# Editing a helical minibinder against an NlpE N-terminal domain-containing protein

The surface this binder covers is a patchwork of loops and short helices on an NlpE N-terminal domain-containing protein from Prevotellaceae. It offers exposed valine and isoleucine side chains, serines and backbone groups available for hydrogen bonding, and some charged residues. All structures and binding effects described here come from computation, not from experimental measurement.

Target sequence, possibly one domain of the protein: MKKLSFCLLLFFSLLFCSCNSERQKEIDFIDNVLSEHVDLSNYNWLVIIPGVGCNGCIQEGEYFLKKHVSDKTIGFVLTNISSLKILQQKTGLKLKEHDNIYADTDNAFIVQTHNSIYPCVVEIKDHHVASLEFQSPQTPALRNLEEILLK

Starting binder, 63 residues: DELRRRLEAMREQLESLMEQLRYYYRDFEKEGGDPEDIREYEELYRQFQERYREYLEVMRRLQ

Modelled complex:
Amino acid sequence: MKKLSFCLLLFFSLLFCSCNSERQKEIDFIDNVLSEHVDLSNYNWLVIIPGVGCNGCIQEGEYFLKKHVSDKTIGFVLTNISSLKILQQKTGLKLKEHDNIYADTDNAFIVQTHNSIYPCVVEIKDHHVASLEFQSPQTPALRNLEEILLK
Amino acid sequence: DELRRRLEAMREQLESLMEQLRYYYRDFEKEGGDPEDIREYEELYRQFQERYREYLEVMRRLQ
Repeated sequence: MKKLSFCLLLFFSLLFCSCNSERQKEIDFIDNVLSEHVDLSNYNWLVIIPGVGCNGCIQEGEYFLKKHVSDKTIGFVLTNISSLKILQQKTGLKLKEHDNIYADTDNAFIVQTHNSIYPCVVEIKDHHVASLEFQSPQTPALRNLEEILLK
Repeated sequence: DELRRRLEAMREQLESLMEQLRYYYRDFEKEGGDPEDIREYEELYRQFQERYREYLEVMRRLQ
């Protein structure tokens, strides 16, 4: 039997799995946290916005929050909050006044990858994470969500 | 590699914290720094120092 051909197929599969493995770890992490926050699993979307990280990306997340806070299909998760005062001044919002804003004071929603500095658009299906997309200079996750919402 | 991406993420976080510290500085110049704002600034500065120590530790491992 030619085991060399099988090893090559397995090696090629592992390379594919490596690329998907990091994203799947991020999905599994958030899905696990979501299982402990059942109220948040009832939204169609979560938008996770870190308080510390990529400044330009965070500004886009804060602008999206201001623009869409009245859309009750979206839950907003504000994590890694370094200053609540600054966050409320920048957004013009009082967080307590909005049922769909969750202040993640335990920092439970911070992924353990380098993507923790970016806002994250989470798709929820059947109370579970179906997909993640990080808002970065290379990935317009928030614009992509806006396009979906306009349908 | 992974360490370089981690260092870049940590630098972004440090820059973000510095911008927030500057935000309090502007308020101090306008309003004279009431006690609550001073406490919030000091806590933010502690967060910056802790993150900076972590950054230096990762930098040492890279060298």

The binder's first helix runs past target H114, I117, V52 and G53 and on to I86 and Q89. Its second helix meets target S82 and K85. Each variant is built from and compared with the template, meaning the best design so far. Edits always refer to binder residues.

## E2N, Y23W and E40W

Together, E2N, Y23W and E40W are predicted to impair binding. Binder Y23 rests on target I86 and hydrogen-bonds to Q89. Tryptophan keeps the nonpolar contact but lacks the hydroxyl, and the bond disappears. W40 gives up glutamate's faint contact with target K85, while position 2 stays off the interface. The lost polar contact is a plausible cause, though it is not tested alone.

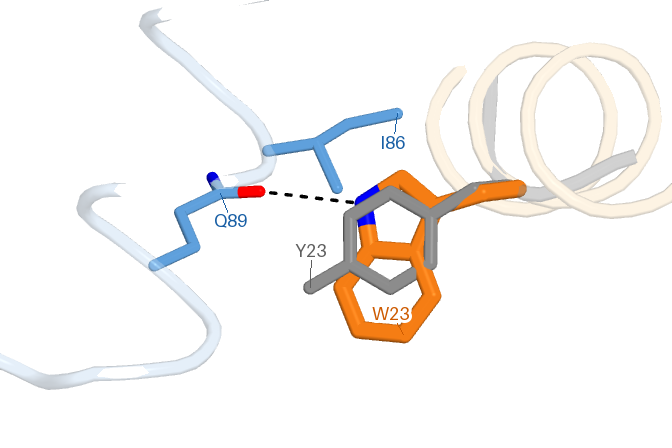
Y23W beside target I86 and Q89, with the old side chain in gray, the new one in orange and target residues in blue. The close-ups each come from a single predicted structure, whose polar contacts are dashed; the text goes by what most predictions agree on, which may be fewer bonds.

## Q13W

When Q13W is introduced into the template, predicted binding declines sharply. Glutamine lies against target V52 and I117, but with tryptophan the binder cannot be placed reliably. Hydrophobic neighbors might seem to invite a large ring, yet the rigid indole may be too bulky for this spot.

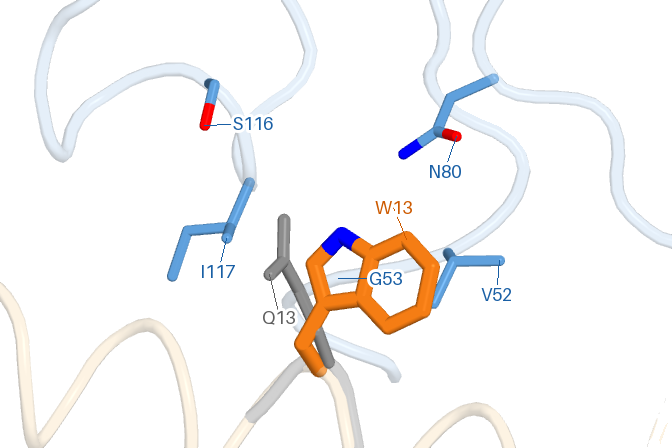
Q13W with target V52, G53, N80, S116 and I117.

## E12Y, S16G and L17M

E12Y, S16G and L17M versus the template: predicted to be much weaker, with no dependable binding arrangement. Binder E12 normally contacts target I117, and L17 contacts V52. S16 nestles against V52 and G53, hydrogen-bonding to the G53 backbone and to N55. Glycine removes that hydroxyl and tends to loosen helices, making it a suspect among the three.

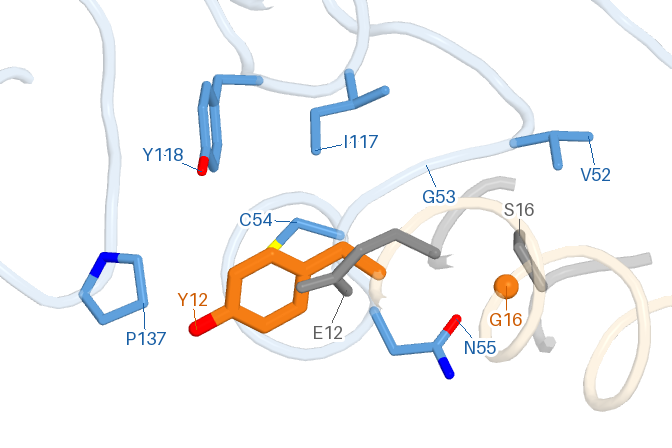
E12Y and S16G with target V52, G53, C54, N55 and I117.

## Y24I

Y24I is predicted to improve binding. Tyrosine hydrogen-bonds to target S83 and leans on I86, whereas isoleucine only grazes I86. Meanwhile, binder E40 picks up a hydrogen bond to S83. The smaller side chain may let the second helix settle closer and take over the polar role. Y24I is carried into the template.

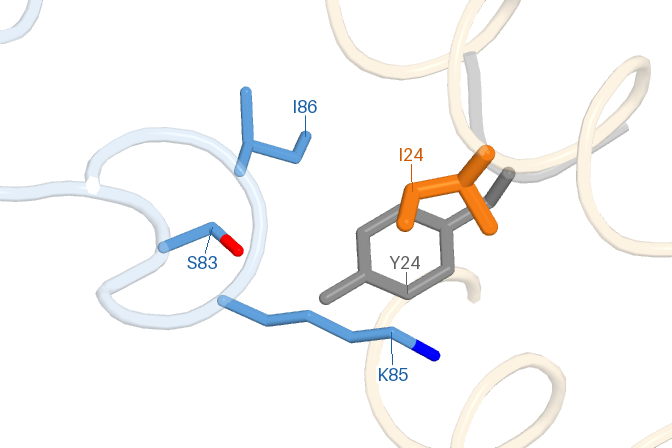
Y24I with target S83, K85 and I86.

## R5Y, A9G and E12R

With R5Y, A9G and E12R in the template, modelled binding declines. Binder R5 forms a salt bridge with target E22 and both touches and hydrogen-bonds to H114; tyrosine keeps none of this. G9, lacking alanine's methyl group, scarcely reaches target I117, although R12 still lies against it. A new bond from binder R51 to target N80 apparently cannot compensate.

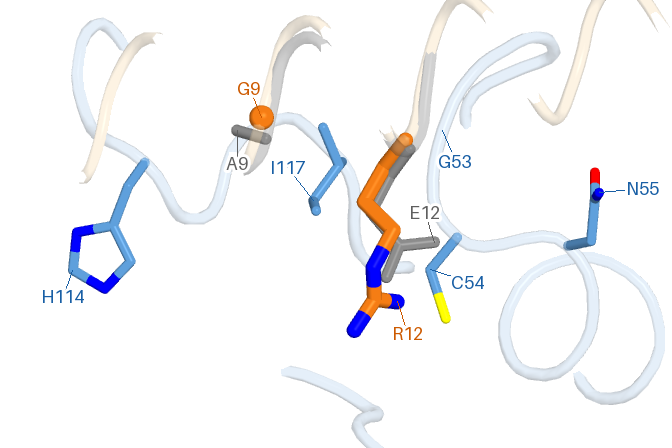
E12R and A9G with target G53, N55, H114 and I117.

## R5I, Q20M and Q47K

R5I, Q20M and Q47K versus the template: expected to be weaker. I5 retains only the packing on target H114. Methionine sits against target S82 and I86 but loses glutamine's hydrogen bonds to S82 and the G51 backbone. K47 likewise loses a bond to the S82 backbone. Leaving these polar groups without their partners may explain the decline.

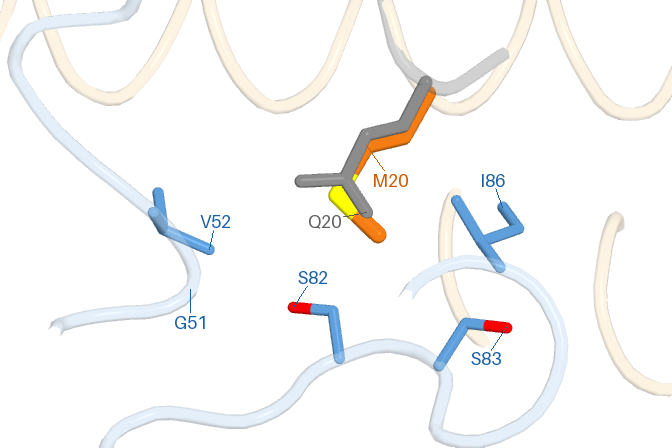
Q20M with target G51, V52, S82, S83 and I86.

## A9W, E40L and L44N

A9W, E40L and L44N are expected to impair binding severely, despite several new contacts. W9 extends from target I117 to H114 and hydrogen-bonds to S116. L40 swaps a hydrogen bond to target S83 for packing, and N44 makes the opposite trade at S82. Binder Q20 and Q47 lose their bonds to the target backbone. The contacts do not readily explain so large a drop.

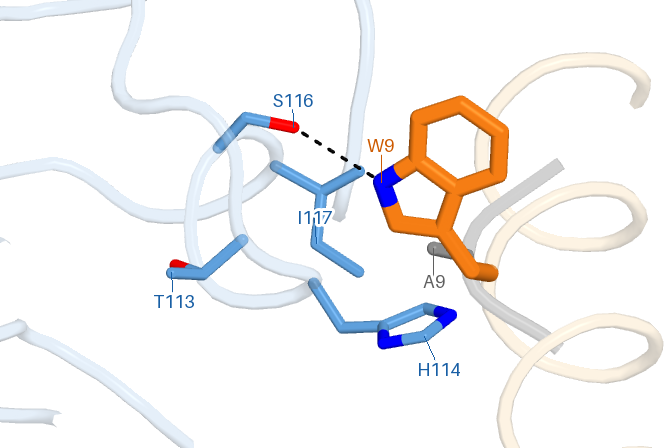
A9W with target T113, H114, S116 and I117.

## E12D, D27P and D34R

When E12D, D27P and D34R enter the template, predicted binding declines. D12 still touches target I117. Proline, however, removes binder D27's salt bridge with target K85 and may distort the helix, while R34 brings a positive charge near that same lysine. Both plausibly make the binder a poorer electrostatic match.

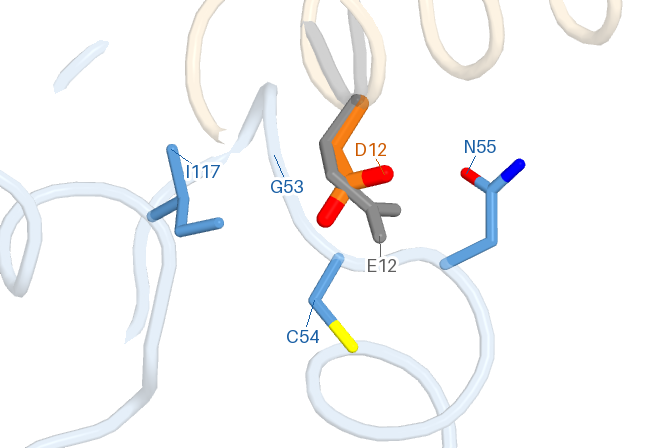
E12D with target G53, C54, N55 and I117.

## E40D

E40D versus the template: computed to be weaker. Aspartate keeps the hydrogen bond to target S83 and adds close contact with it. Elsewhere, binder Q20 loses target G51 and I86, and Q47 loses its bond to the S82 backbone, while E19 and D27 gain contacts. The shorter side chain may shift the binder, but this mixed exchange gives no clear cause.

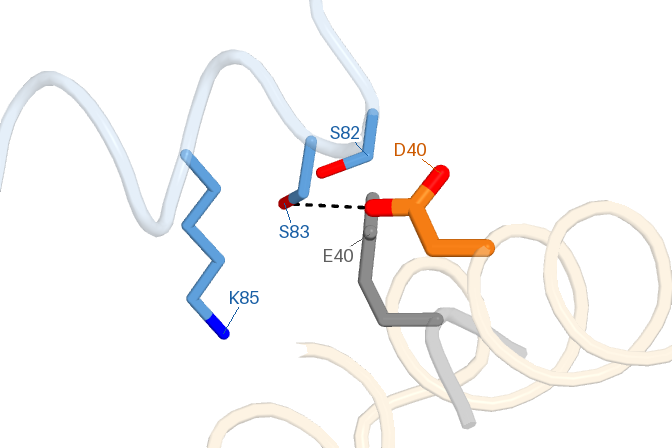
E40D with target S82, S83 and K85.

## Q20F, Y23R and D37N

Q20F, Y23R and D37N are predicted to impair binding greatly, and no credible complex emerges. Phenylalanine cannot supply Q20's hydrogen bonds to target G51 and S82. Arginine replaces a ring that lies on target I86 and Q89, and asparagine removes the charge that pairs with K85. Any of these could contribute.

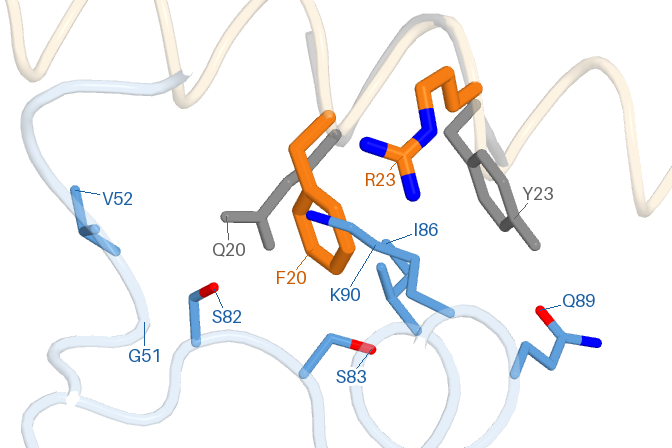
Q20F and Y23R, laid onto the earlier design's pose, with target G51, S82, I86, Q89 and K90.

## R5I, E12Q and Q13Y

When R5I, E12Q and Q13Y are introduced, predicted binding improves. Y13 preserves the contacts with target V52 and I117 and adds a hydrogen bond to N80. Q12 stays on target I117, and I5 stays on H114 while giving up arginine's polar contacts. Tyrosine's combination of ring and hydroxyl is an attractive explanation, although no variant isolates it.

The contacts that binder Q20 and Q47 lose with E40D vanish here too, so they appear dispensable. All three edits join the template.

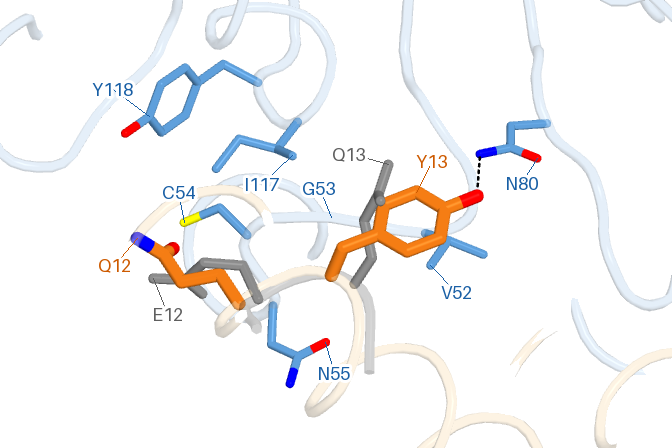
Q13Y and E12Q with target V52, G53, N55, N80 and I117.

## E8D, Q20E and E40D

E8D, Q20E and E40D versus the template: roughly equivalent in predicted binding. E20 keeps the hydrogen bond to target S82 and adds a salt bridge with K90. D40 contacts target S83 as glutamate does, and position 8 remains clear of the target. The salt bridge may be offset by another edit, or worth little by itself. The template is unchanged.

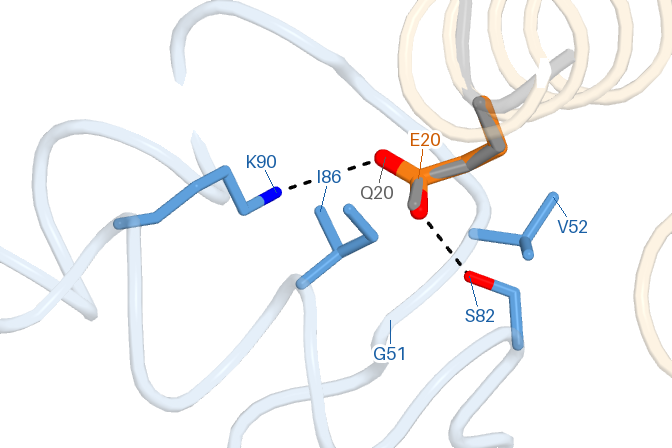
Q20E with target G51, V52, S82, I86 and K90.

## Q20E, E40D and E43R

Q20E, E40D and E43R are expected to improve binding. E20 again pairs with target K90 and S82, while D40 touches S83 without hydrogen-bonding to it. Where E43 has no lasting contact, the longer arginine reaches the backbone of target S82 and donates a hydrogen bond. Comparison with the previous variant points to R43, although the absence of E8D could also matter. All three edits are kept.

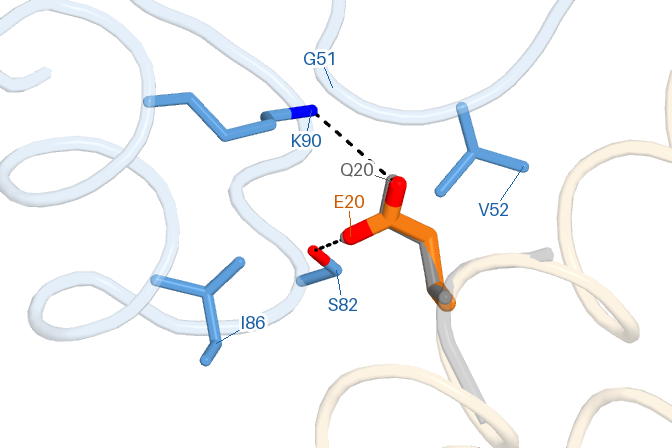
Q20E with target G51, V52, S82, I86 and K90.

## D40H

When D40H is made in the template, modelled binding falls steeply. Histidine trades contact with target S83 for a hydrogen bond to the S82 backbone, and binder R43 loses its own bond there. Binder D34's salt bridge with target K85 and D27's bond to Q89 also disappear. The ring seems to displace a useful partner and unsettle its neighbors.

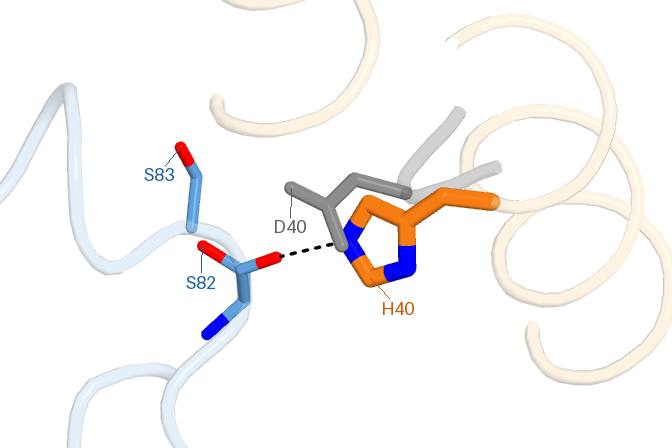
D40H with target S82 and S83.

## Q12A, L17F and L44I

Q12A, L17F and L44I versus the template: predicted to be far weaker, with the binder's placement left uncertain. The original residues rest on target I117, V52 and S82, respectively. Alanine shortens the reach, phenylalanine adds bulk and isoleucine branches nearer the backbone. Shape may therefore matter even among nonpolar side chains, though the effects cannot be separated.

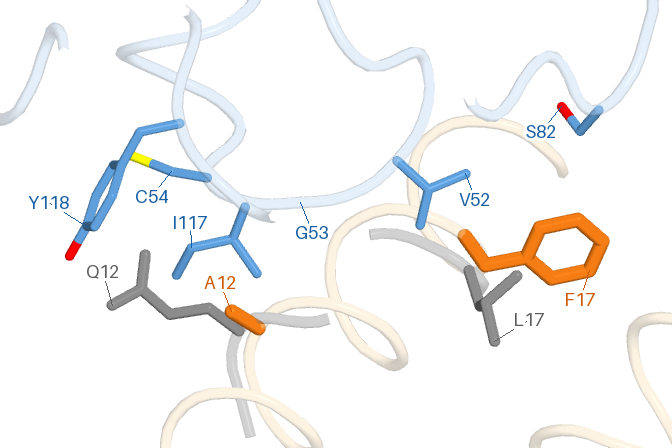
Q12A and L17F with target V52, G53, S82 and I117.

## A9T, L17H and E36Q

A9T, L17H and E36Q are predicted to impair binding. T9 only brushes target H114 and I117, where alanine fits closely. H17 still meets target V52, but with a more polar surface, and Q36 loses a marginal contact with K85. Binder Y13 switches its hydrogen bond from target N80 to S116, suggesting a changed fit along the first helix.

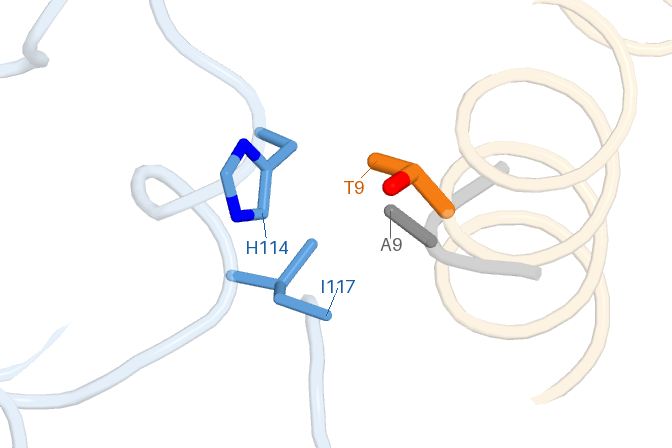
A9T with target H114 and I117.

## L17F, E19D and D37V

When L17F, E19D and D37V are added, predicted binding declines sharply. F17 remains on target V52, and D19 gains a hydrogen bond to N55. Valine, however, cannot maintain D37's salt bridge with target K85, and binder D27 loses its bond to Q89. The missing charge may be responsible, but L17F has now featured in two large drops and is also suspect.

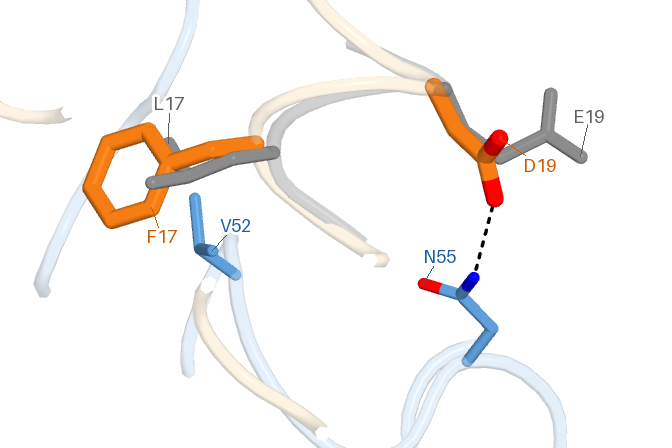
L17F and E19D with target V52 and N55.

## E15F, D37Y and L44A

E15F, D37Y and L44A versus the template: expected to be weaker. Position 15 remains at the fringe of target N55. Y37 replaces the salt bridge to target K85 with packing on K85 and I86, and A44 falls short of S82. Binder E31 takes up pairing with K85 as D27 lets go, and E20 loses its bond to S82. The replacement contacts seem a poorer fit.

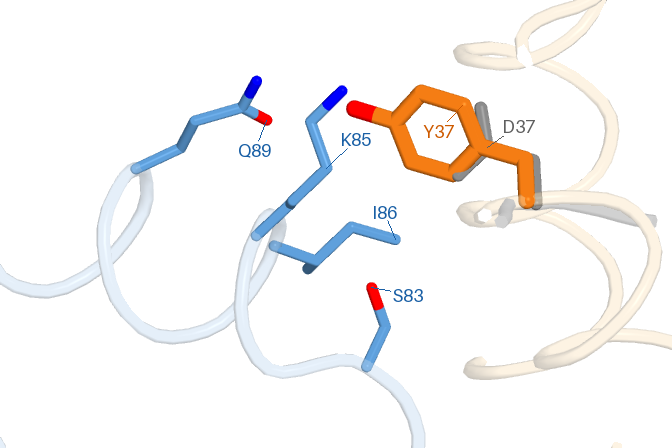
D37Y with target S83, K85, I86 and Q89.

## Y13L, E20I and Q47K

Y13L, E20I and Q47K are predicted to impair binding severely, leaving no trustworthy model of the complex. Leucine cannot reproduce Y13's hydrogen bond to target N80, and isoleucine cannot engage S82 and K90 as E20 does. Binder Q47 has no persistent target contact in this template, so the other two edits are likelier causes.

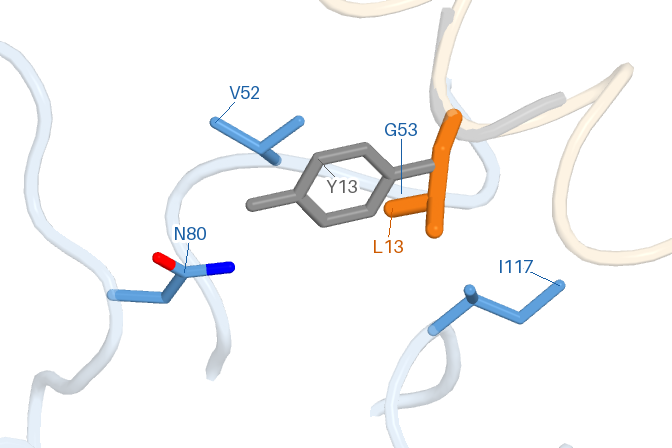
Y13L with target V52, G53, N80 and I117.

## The resulting design

The best design carries R5I, E12Q, Q13Y, Q20E, Y24I, E40D and E43R. It is predicted to bind far better than the starting binder, and its interface is modelled with confidence.

Its sequence is: DELRIRLEAMRQYLESLMEELRYIYRDFEKEGGDPEDIRDYERLYRQFQERYREYLEVMRRLQ

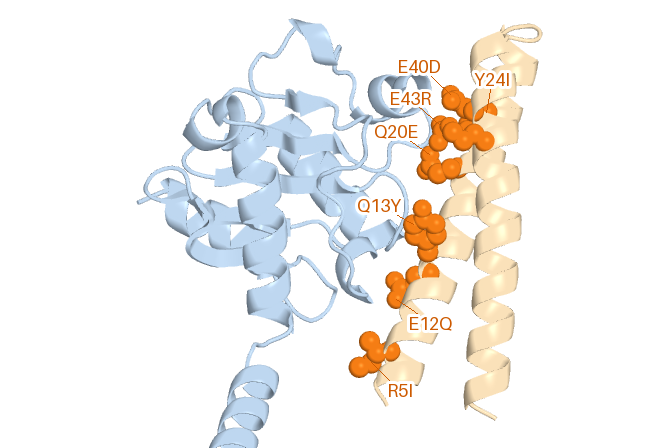
The whole complex, with the target in pale blue, the binder in pale orange and side chains that differ from the start as orange spheres.

## What this target wants from a binder

Along target H114, I117 and V52, the predictions favor closely fitted side chains: binder I5, a small A9, Q12 and an aliphatic L17. Position 13 suits tyrosine, which covers the nonpolar patch while reaching target N80. Binder S16 supplies a compact hydroxyl for the target's G53 backbone and N55.

Around target S82, S83 and I86, the predictions favor a polar residue at binder position 20, with glutamate also reaching K90. They favor Y23 against I86, isoleucine over tyrosine at 24, an acid at 40, and R43 and L44 against S82. Aspartate at 40 succeeds only alongside other edits. Binder D27, D34 and D37 provide negative charge around target K85.

The modelled outcomes argue most directly against tryptophan at 13 and histidine at 40. Less certainly, because these edits come in groups, they discourage glycine at 9 or 16, rings at 17, nonpolar residues at 20, and removing or reversing the charges near target K85. Throughout, a new contact is best judged together with what its neighbors lose.